Designing a minibinder for Listeria grayi ArsD

The target was the arsenical resistance operon trans-acting repressor ArsD from Listeria grayi.

Target sequence: MREIICYCLQDDPESEELEIFRETKKAIETEAFKRIMEKTPEMQLYIKTDSPEAFRKNRLVAQKLVDEGEAAFPLVFLDGAIYRSGKFIEMKELAALLNIGISIQREEE

Starting binder sequence: SEEEEELSEEEKKVEEEAREKAEERLEELKEKLEEEGEGDKGYIFIFIYNYKDINGNIRAIIITAVVPKPLKLQ

In silico complex, binder last:
């Protein structure tokens, strides 16, 4: 089972990457997906302004903040290890790491 | 009330376009599995979920997954 946990210093409601992460998490947490897949990936997103305790409890996150400051964030963990620092995960990366296909359909004109 | 059970034209359009995109992805995945010699590896499932973005616009997220075929137990 794959685990992806992301730490961001603040929310960005205009970030498509955050939107995709959140909607993917909701989708894989549905009963329909869980019944078919049996073992679903674990996804979690922590925003420091909402969950400051999560930033303190994870020693690697706390160390990155001390050593590199805000430049280390967004900080992405894959299976408990730092996968990416300073940039959020993109849709294509997320799909590859979860071994699923992900796409977004928007109303076109 | 009763109108709430019917999709708006906007919702219908997004749902139809999401279905078309899902069919394209299904065909792409089938071709990839055949090229890799893994066509017998599992079943392909497509999940489509509608949602509203921050601005209230209707969108759909399309998830595709390959699920291994059950092994025959002895």
């Amino acid at each position: 089972m794959r685990e992806i946990i992301c730490y961001c210093l603040q929310d960005d409601p205009e970030s498509e990457e955050l939107e995709i992460f959140r909607e993917t998490k909701k989708a894989i947490e549905t009963e329909a997906f869980k019944r078919i897949m049996e073992k679903t990936p674990e996804m979690q997103l922590y925003i420091k302004t909402d969950s400051p305790e999560a930033f303190r409890k994870n020693r690697l996150v706390a160390q990155k903040l001390v050593d590199e400051g805000e430049a280390a964030f967004p900080l992405v963990f894959l299976d408990g290890a730092i996968y990416r620092s300073g940039k959020f995960i993109e849709m294509k990366e997320l799909a590859a790491l979860l071994n699923i296909g992900i796409s977004i359909q928007r109303e076109e004109e | 009330s009763e109108e709430e059970e019917e999709l708006s034209e906007e919702e219908k359009k997004v749902e139809e376009e999401a279905r078309e995109k899902a069919e394209e992805r299904l065909e792409e995945l089938k071709e990839k599995l055949e090229e890799e010699g893994e066509g017998d590896k599992g079943y392909i499932f497509i999940f489509i979920y509608n949602y509203k973005d921050i601005n209230g616009n209707i969108r759909a997220i399309i998830i595709t997954a390959v699920v291994p075929k059950p092994l025959k137990l002895q």

Every structure and binding outcome here was computed, and none was measured.

1. The E17A/D53H/N55I variant was predicted to bind far more weakly than the starting design, which stayed the parent sequence. In the binder's first helix, E17 had hydrogen-bonded to target Q105. Elsewhere, D53 had only grazed target E19, and N55 had made no consistent contact. The variant could not be placed reliably on the target, so I could not trace the loss to any one mutation.

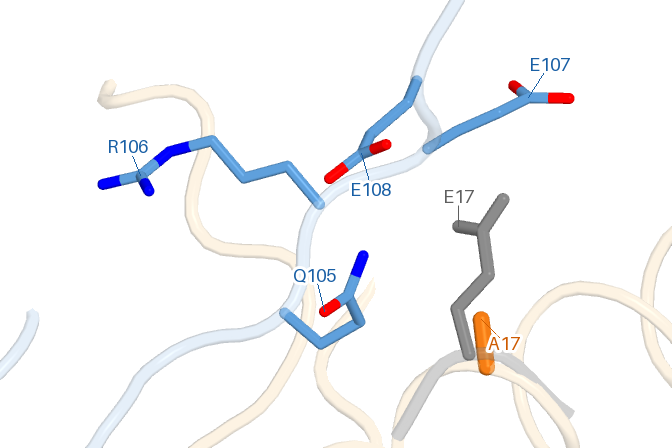
E17A laid onto the parent's pose, with the old side chain in gray, the new one in orange and target Q105, R106, E107 and E108 in blue. In every panel, a dashed line is a polar contact in that particular model; the discussion ignores those that don't recur across predictions.

2. If I had to sum up the prediction for F45Y/N57K in a word, it would be better. The aromatic ring at 45, in the binder's first strand, still rested against target I36. In the second strand, K57 brushed target E107, where asparagine had made no lasting contact. A lysine near a glutamate may have helped, though neither mutation was tested alone. Both entered the parent sequence.

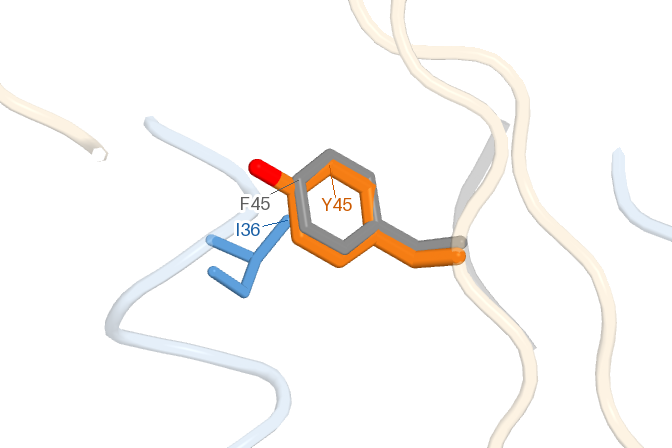
F45Y beside target I36.

3. In terms of predicted binding, K57H/I63F made the binder inferior to the parent sequence and was dropped. H57 skimmed target E107 much as lysine had. At 63, phenylalanine kept isoleucine's contacts with target A27, F33 and I102 but traded I100 for T24. Binder I61 lost T24, and binder K21 lost its hydrogen bond to the backbone of target I104, suggesting that the larger ring may have shifted the fit.

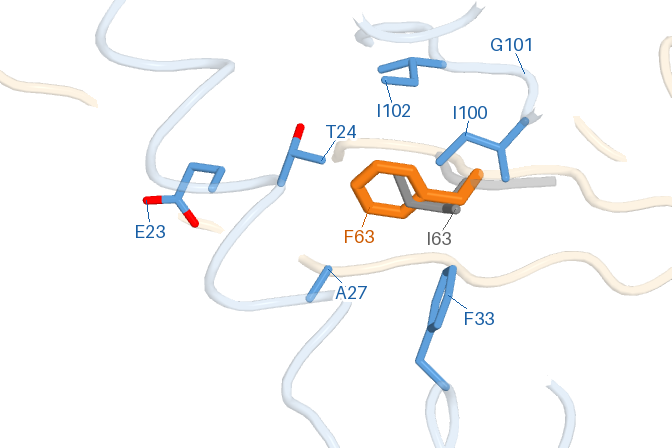
I63F among target T24, A27, F33, I100 and I102.

4. The A18Q variant was expected to bind more weakly than the parent sequence and was set aside. Both alanine and glutamine lay against target Q105, but binder E17 no longer nestled against that residue, K21 lost its bond to the target I104 backbone, and I58 lost its packing against target E107. I inferred that this helix position had little room for a longer side chain.

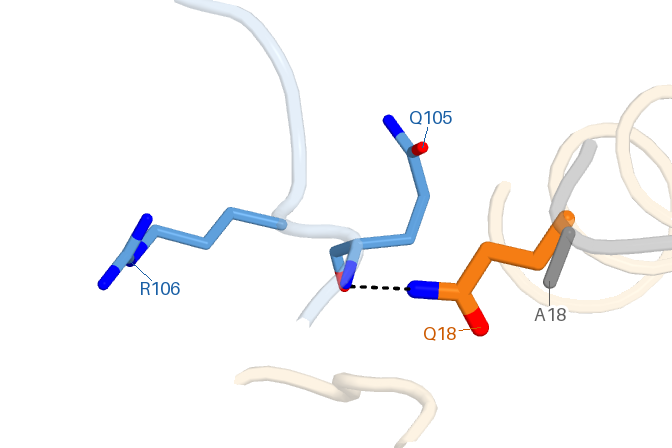
A18Q near target Q105 and R106, with the old binder laid onto the new pose.

5. In a word, the prediction for T64V/V67K was neutral, so the parent sequence stood. V64 kept the backbone pairing with target G101 but lacked threonine's additional hydrogen bond to it. V67 had leaned on target I36, whereas K67 hydrogen-bonded to that residue's backbone, touched M37 and formed a salt bridge with E38. Binder F47 lost target A32. The gains and losses may have cancelled.

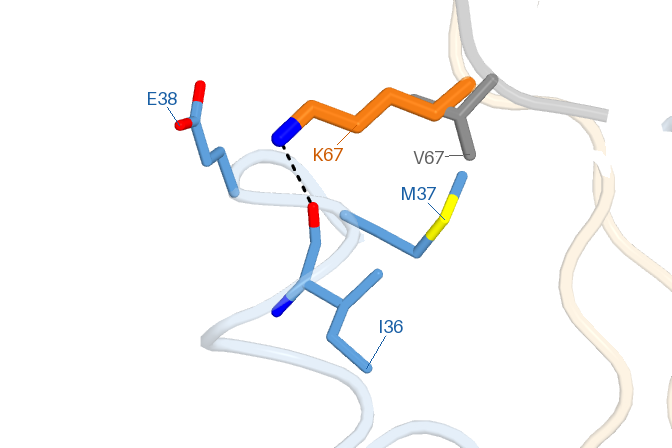
V67K beside target I36, M37 and E38.

6. For modelled binding, I61Y/T64R left the binder far inferior to the parent sequence and was discarded. I61 had sat among target E23, T24, I102 and I104, but tyrosine found no stable partner. R64 gave up the pairing with target G101, instead forming a salt bridge with E23 and lying against A27 and the like-charged K26. The binder had adopted a different pose, perhaps because the original could not accommodate one or both bulky residues.

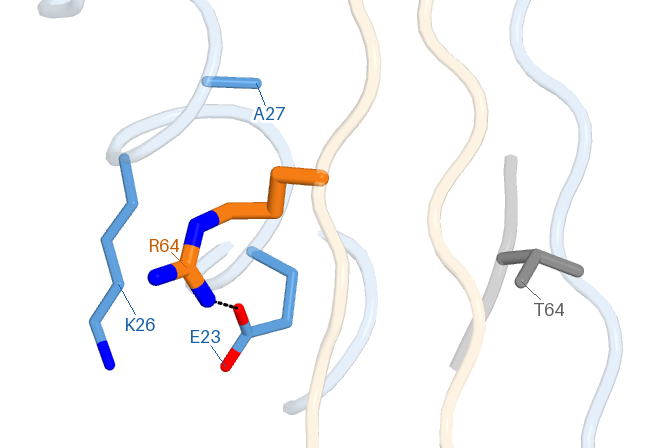
T64R near target E23, K26 and A27, with the old binder laid onto the new pose.

7. The A60I variant showed weaker predicted binding than the parent sequence and was not kept. Its backbone still paired with target Q105, yet binder E17 lost its hold on Q105, and K21 lost its bond to the target I104 backbone. The branched side chain probably crowded the place where the binder's helix met the target strand.

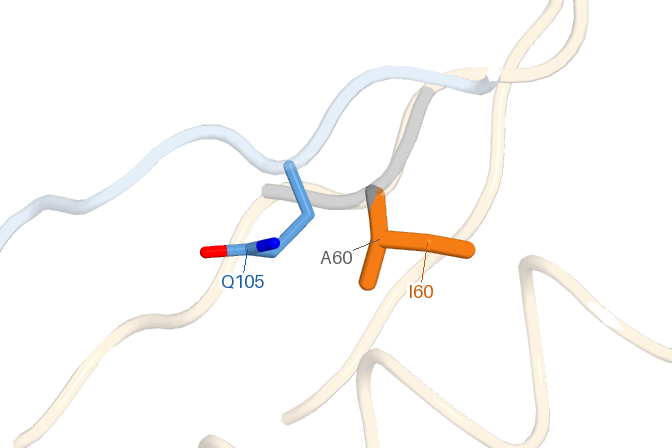
A60I beside target Q105.

8. My word for the computed outcome of Y49F/I58S/I61L would be better, and this variant became the parent sequence. F49 stayed against target A27 and T30 without tyrosine's hydrogen bond to T30. S58 kept the backbone pairing with target E107 and exchanged isoleucine's packing for a further backbone hydrogen bond. L61 retained target E23 and I104 but let go of T24 and I102. Binder E10 and R59 settled against target E107 and E19, respectively, while I63 lost target I102. These mixed changes did not single out a cause.

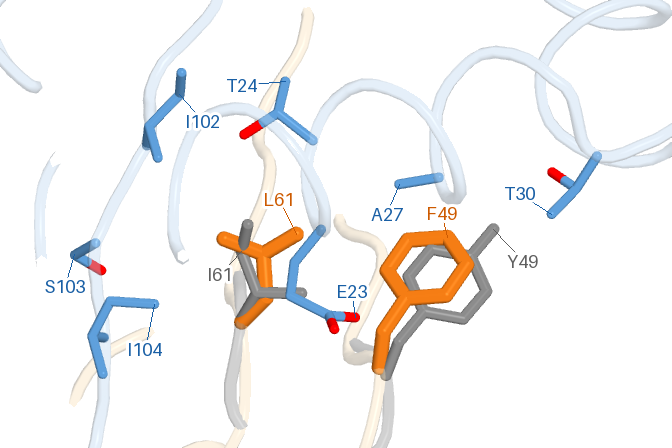
I61L and Y49F with target E23, T24, A27, T30, I102 and I104.

9. As to binding the target, E10K/I62Q was predicted to be inferior to the parent sequence and went no further. K10 replaced a like-charge encounter with target E107 by a salt bridge, and Q62 added packing against target S103 while keeping the backbone pairing. However, binder K21 again lost its bond to the target I104 backbone, which may have outweighed those local gains.

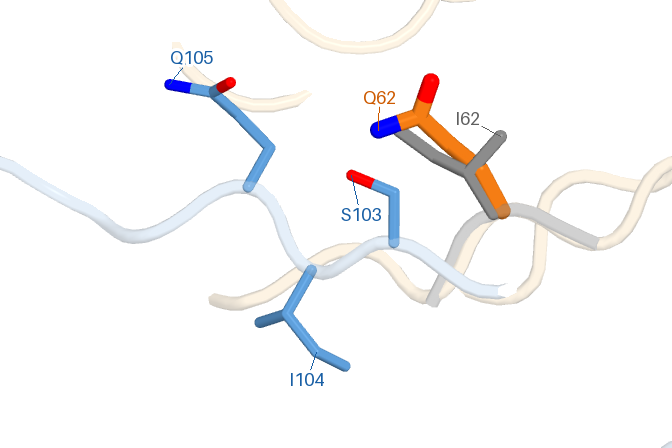
I62Q alongside target S103, I104 and Q105.

10. The T64D variant was predicted to bind more strongly than the parent sequence and replaced it. In that parent, threonine had met target G101 only backbone to backbone. Aspartate kept this pairing, added a hydrogen bond to the glycine's backbone and fitted closely against it, while binder K21 gained packing against target Q105. Glycine leaves its backbone accessible, which plausibly suited a short hydrogen-bond acceptor.

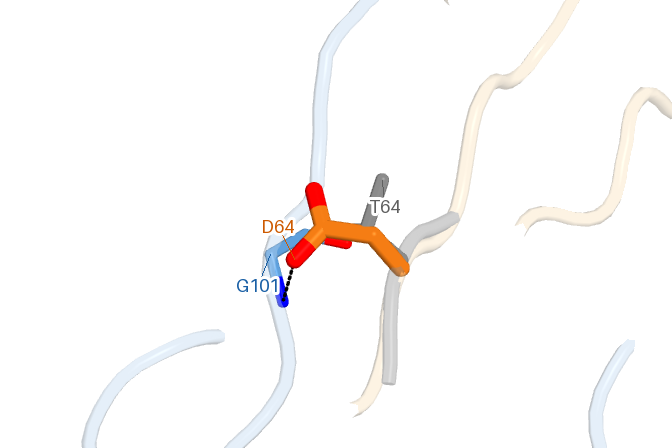
T64D beside target G101.

11. Summed up briefly, the prediction for V14Y/F49L was far worse, and the parent sequence was retained. V14 had touched target E107, whereas tyrosine spread across Q105 to E107 and hydrogen-bonded to the Q105 and R106 backbones. Meanwhile, binder E10 lost E107 and E17 lost Q105. L49 touched target E23 instead of A27 and T30, and binder L61 gained T24. Removing the ring at 49, disturbing the helix, or both could have been responsible.

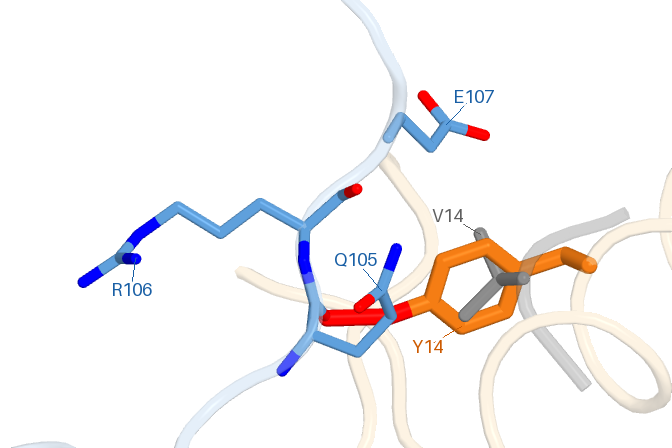
V14Y against target Q105, R106 and E107.

12. In terms of expected binding, A18P/A60L made the binder far inferior to the parent sequence and was rejected. L60 preserved the backbone pairing with target Q105, but P18 lost alanine's contact with it. Binder E17 also lost its hydrogen bond to Q105, and E10 and V14 came away from target E107. Proline tends to disrupt helices, and leucine may have added crowding, so either could have dislodged this helix face.

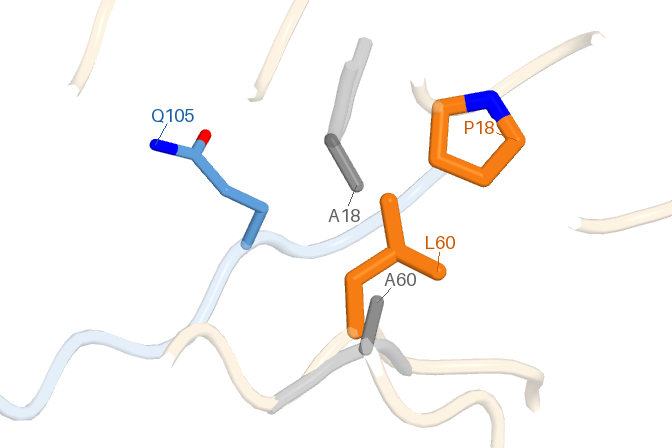
A60L and A18P around target Q105.

13. The E17K/I54K variant had stronger computed binding than the parent sequence, and both mutations were carried forward. K17 still lay against target Q105, giving up the hydrogen bond but also removing a negative charge near target E108. In the binder's loop, I54 had touched target P13, whereas K54 formed a salt bridge with E14. Both lysines plausibly suited their acidic surroundings, though their contributions were not separated.

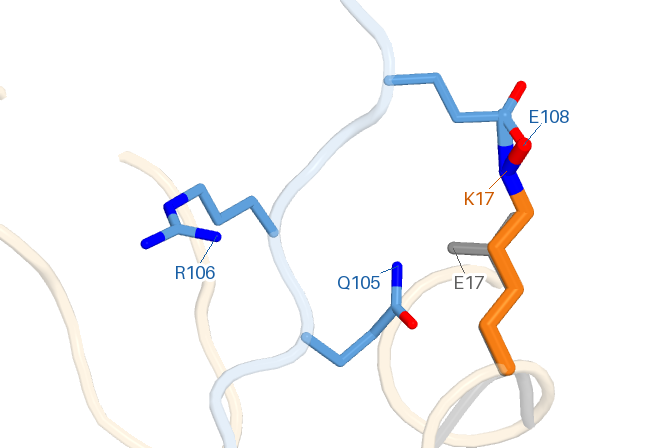
E17K near target Q105, R106 and E108.

14. If I had to give the V14F/K21R prediction a single word, it would be neutral. F14 extended valine's contact with target E107 to Q105 and R106, while binder E10 lost E107. R21 kept the bond to the target I104 backbone and swapped lysine's hydrogen bond to Q105 for a salt bridge with E109. These exchanges apparently balanced, and the parent sequence was unchanged.

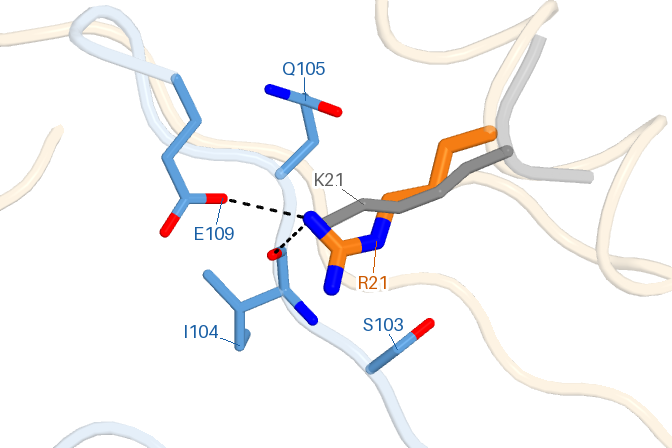
K21R with target S103, I104, Q105 and E109.

15. For predicted binding, A65I put the binder on par with the parent sequence and was not adopted. Alanine had scarcely reached target I100, whereas isoleucine rested against both I100 and M37. There seemed to be room for a larger hydrophobic residue, but the contacts did not explain why it brought no benefit.

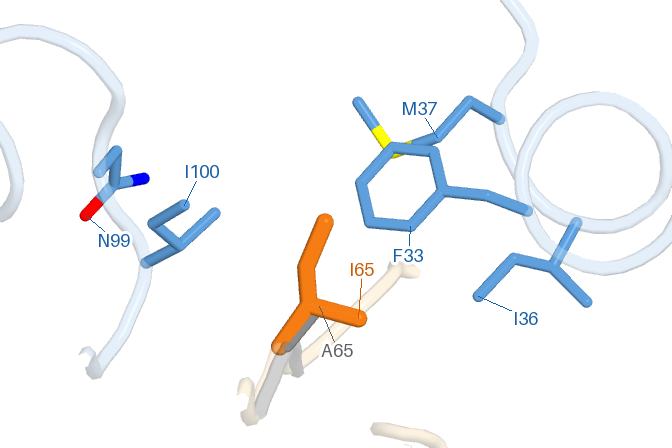
A65I near target F33, I36, M37 and I100.

16. The K21D/K57R variant was modelled as binding more weakly than the parent sequence and was dropped. R57 lay against target E107 as lysine had. D21 hydrogen-bonded to target S103 and Q105 but no longer to the I104 backbone. Binder K17 gained a bond to the target R106 backbone, and I62 gained contact with Q105. I suspected the lost I104 bond mattered more, since aspartate cannot donate to a backbone carbonyl as lysine or arginine can.

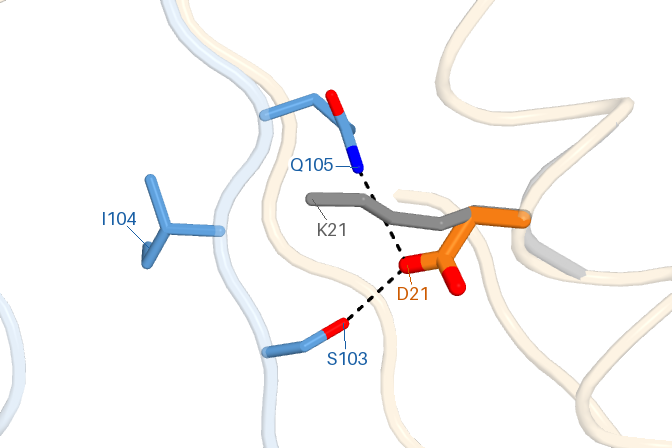
K21D beside target S103, I104 and Q105.

17. Put in a word, the expected effect of E6G was neutral, and the parent sequence stayed. Neither glutamate nor glycine at this binder loop position engaged the target consistently, which probably explained the lack of change.

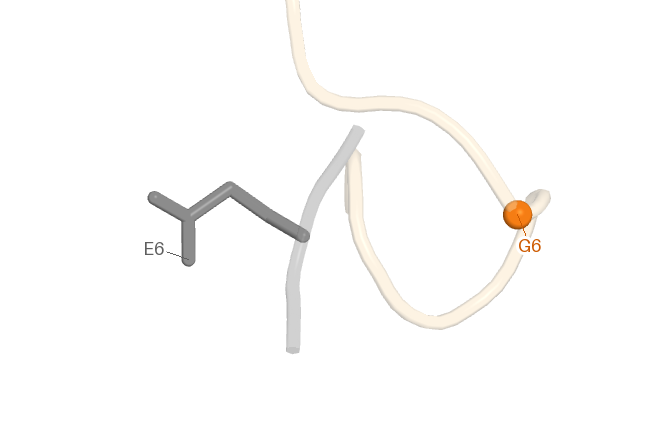
E6G with the old binder laid onto the new pose and no target residue close enough to be drawn.

The best design overall came from variant 13 and carried F45Y/N57K, Y49F/I58S/I61L, T64D and E17K/I54K. Its predicted binding was far better than that of the starting design, and its interface was modelled with confidence.

Final binder sequence: SEEEEELSEEEKKVEEKAREKAEERLEELKEKLEEEGEGDKGYIYIFIFNYKDKNGKSRALIIDAVVPKPLKLQ

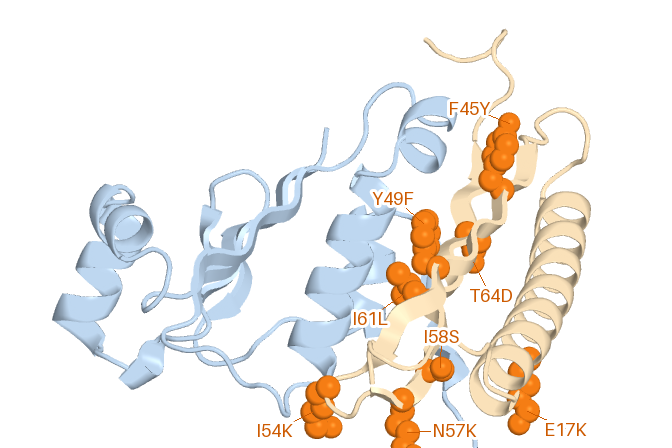
The whole final complex, with the target in pale blue, the binder in pale orange and the side chains that differ from the start as orange spheres.

So what did this target want? The predictions favored a binder strand whose backbone at 60, 62 and 64 paired with target Q105, S103 and G101, with aspartate at 64 the only improvement isolated to one mutation. Aliphatic L61 and I63 met target I104 and I100, while aromatic residues at 45, 47 and 49 covered the surface formed by target A27, T30, A32, F33 and I36. Binder Y51 hydrogen-bonded to target E19. The favored design also placed positive side chains by acidic ones, with K54 at target E14, R59 at E16 and E19, and K57 at E107, and it replaced the glutamate at 17, near target E108, with lysine.

On the binder's helix, the predictions favored a long hydrogen-bond donor at 21, lysine or arginine, reaching the target I104 backbone, a bond that was repeatedly missing from poorer variants. They preferred small alanines at 18 and 60, beside target Q105, and disfavored larger residues there. With less certainty, because the mutations came in pairs, they also argued against proline at 18, aspartate at 21, losing the ring at 49, aromatics at 61 or 63, and arginine at 64. Above all, they favored preserving the fit of helix and strand against the target over adding contacts that disturbed it.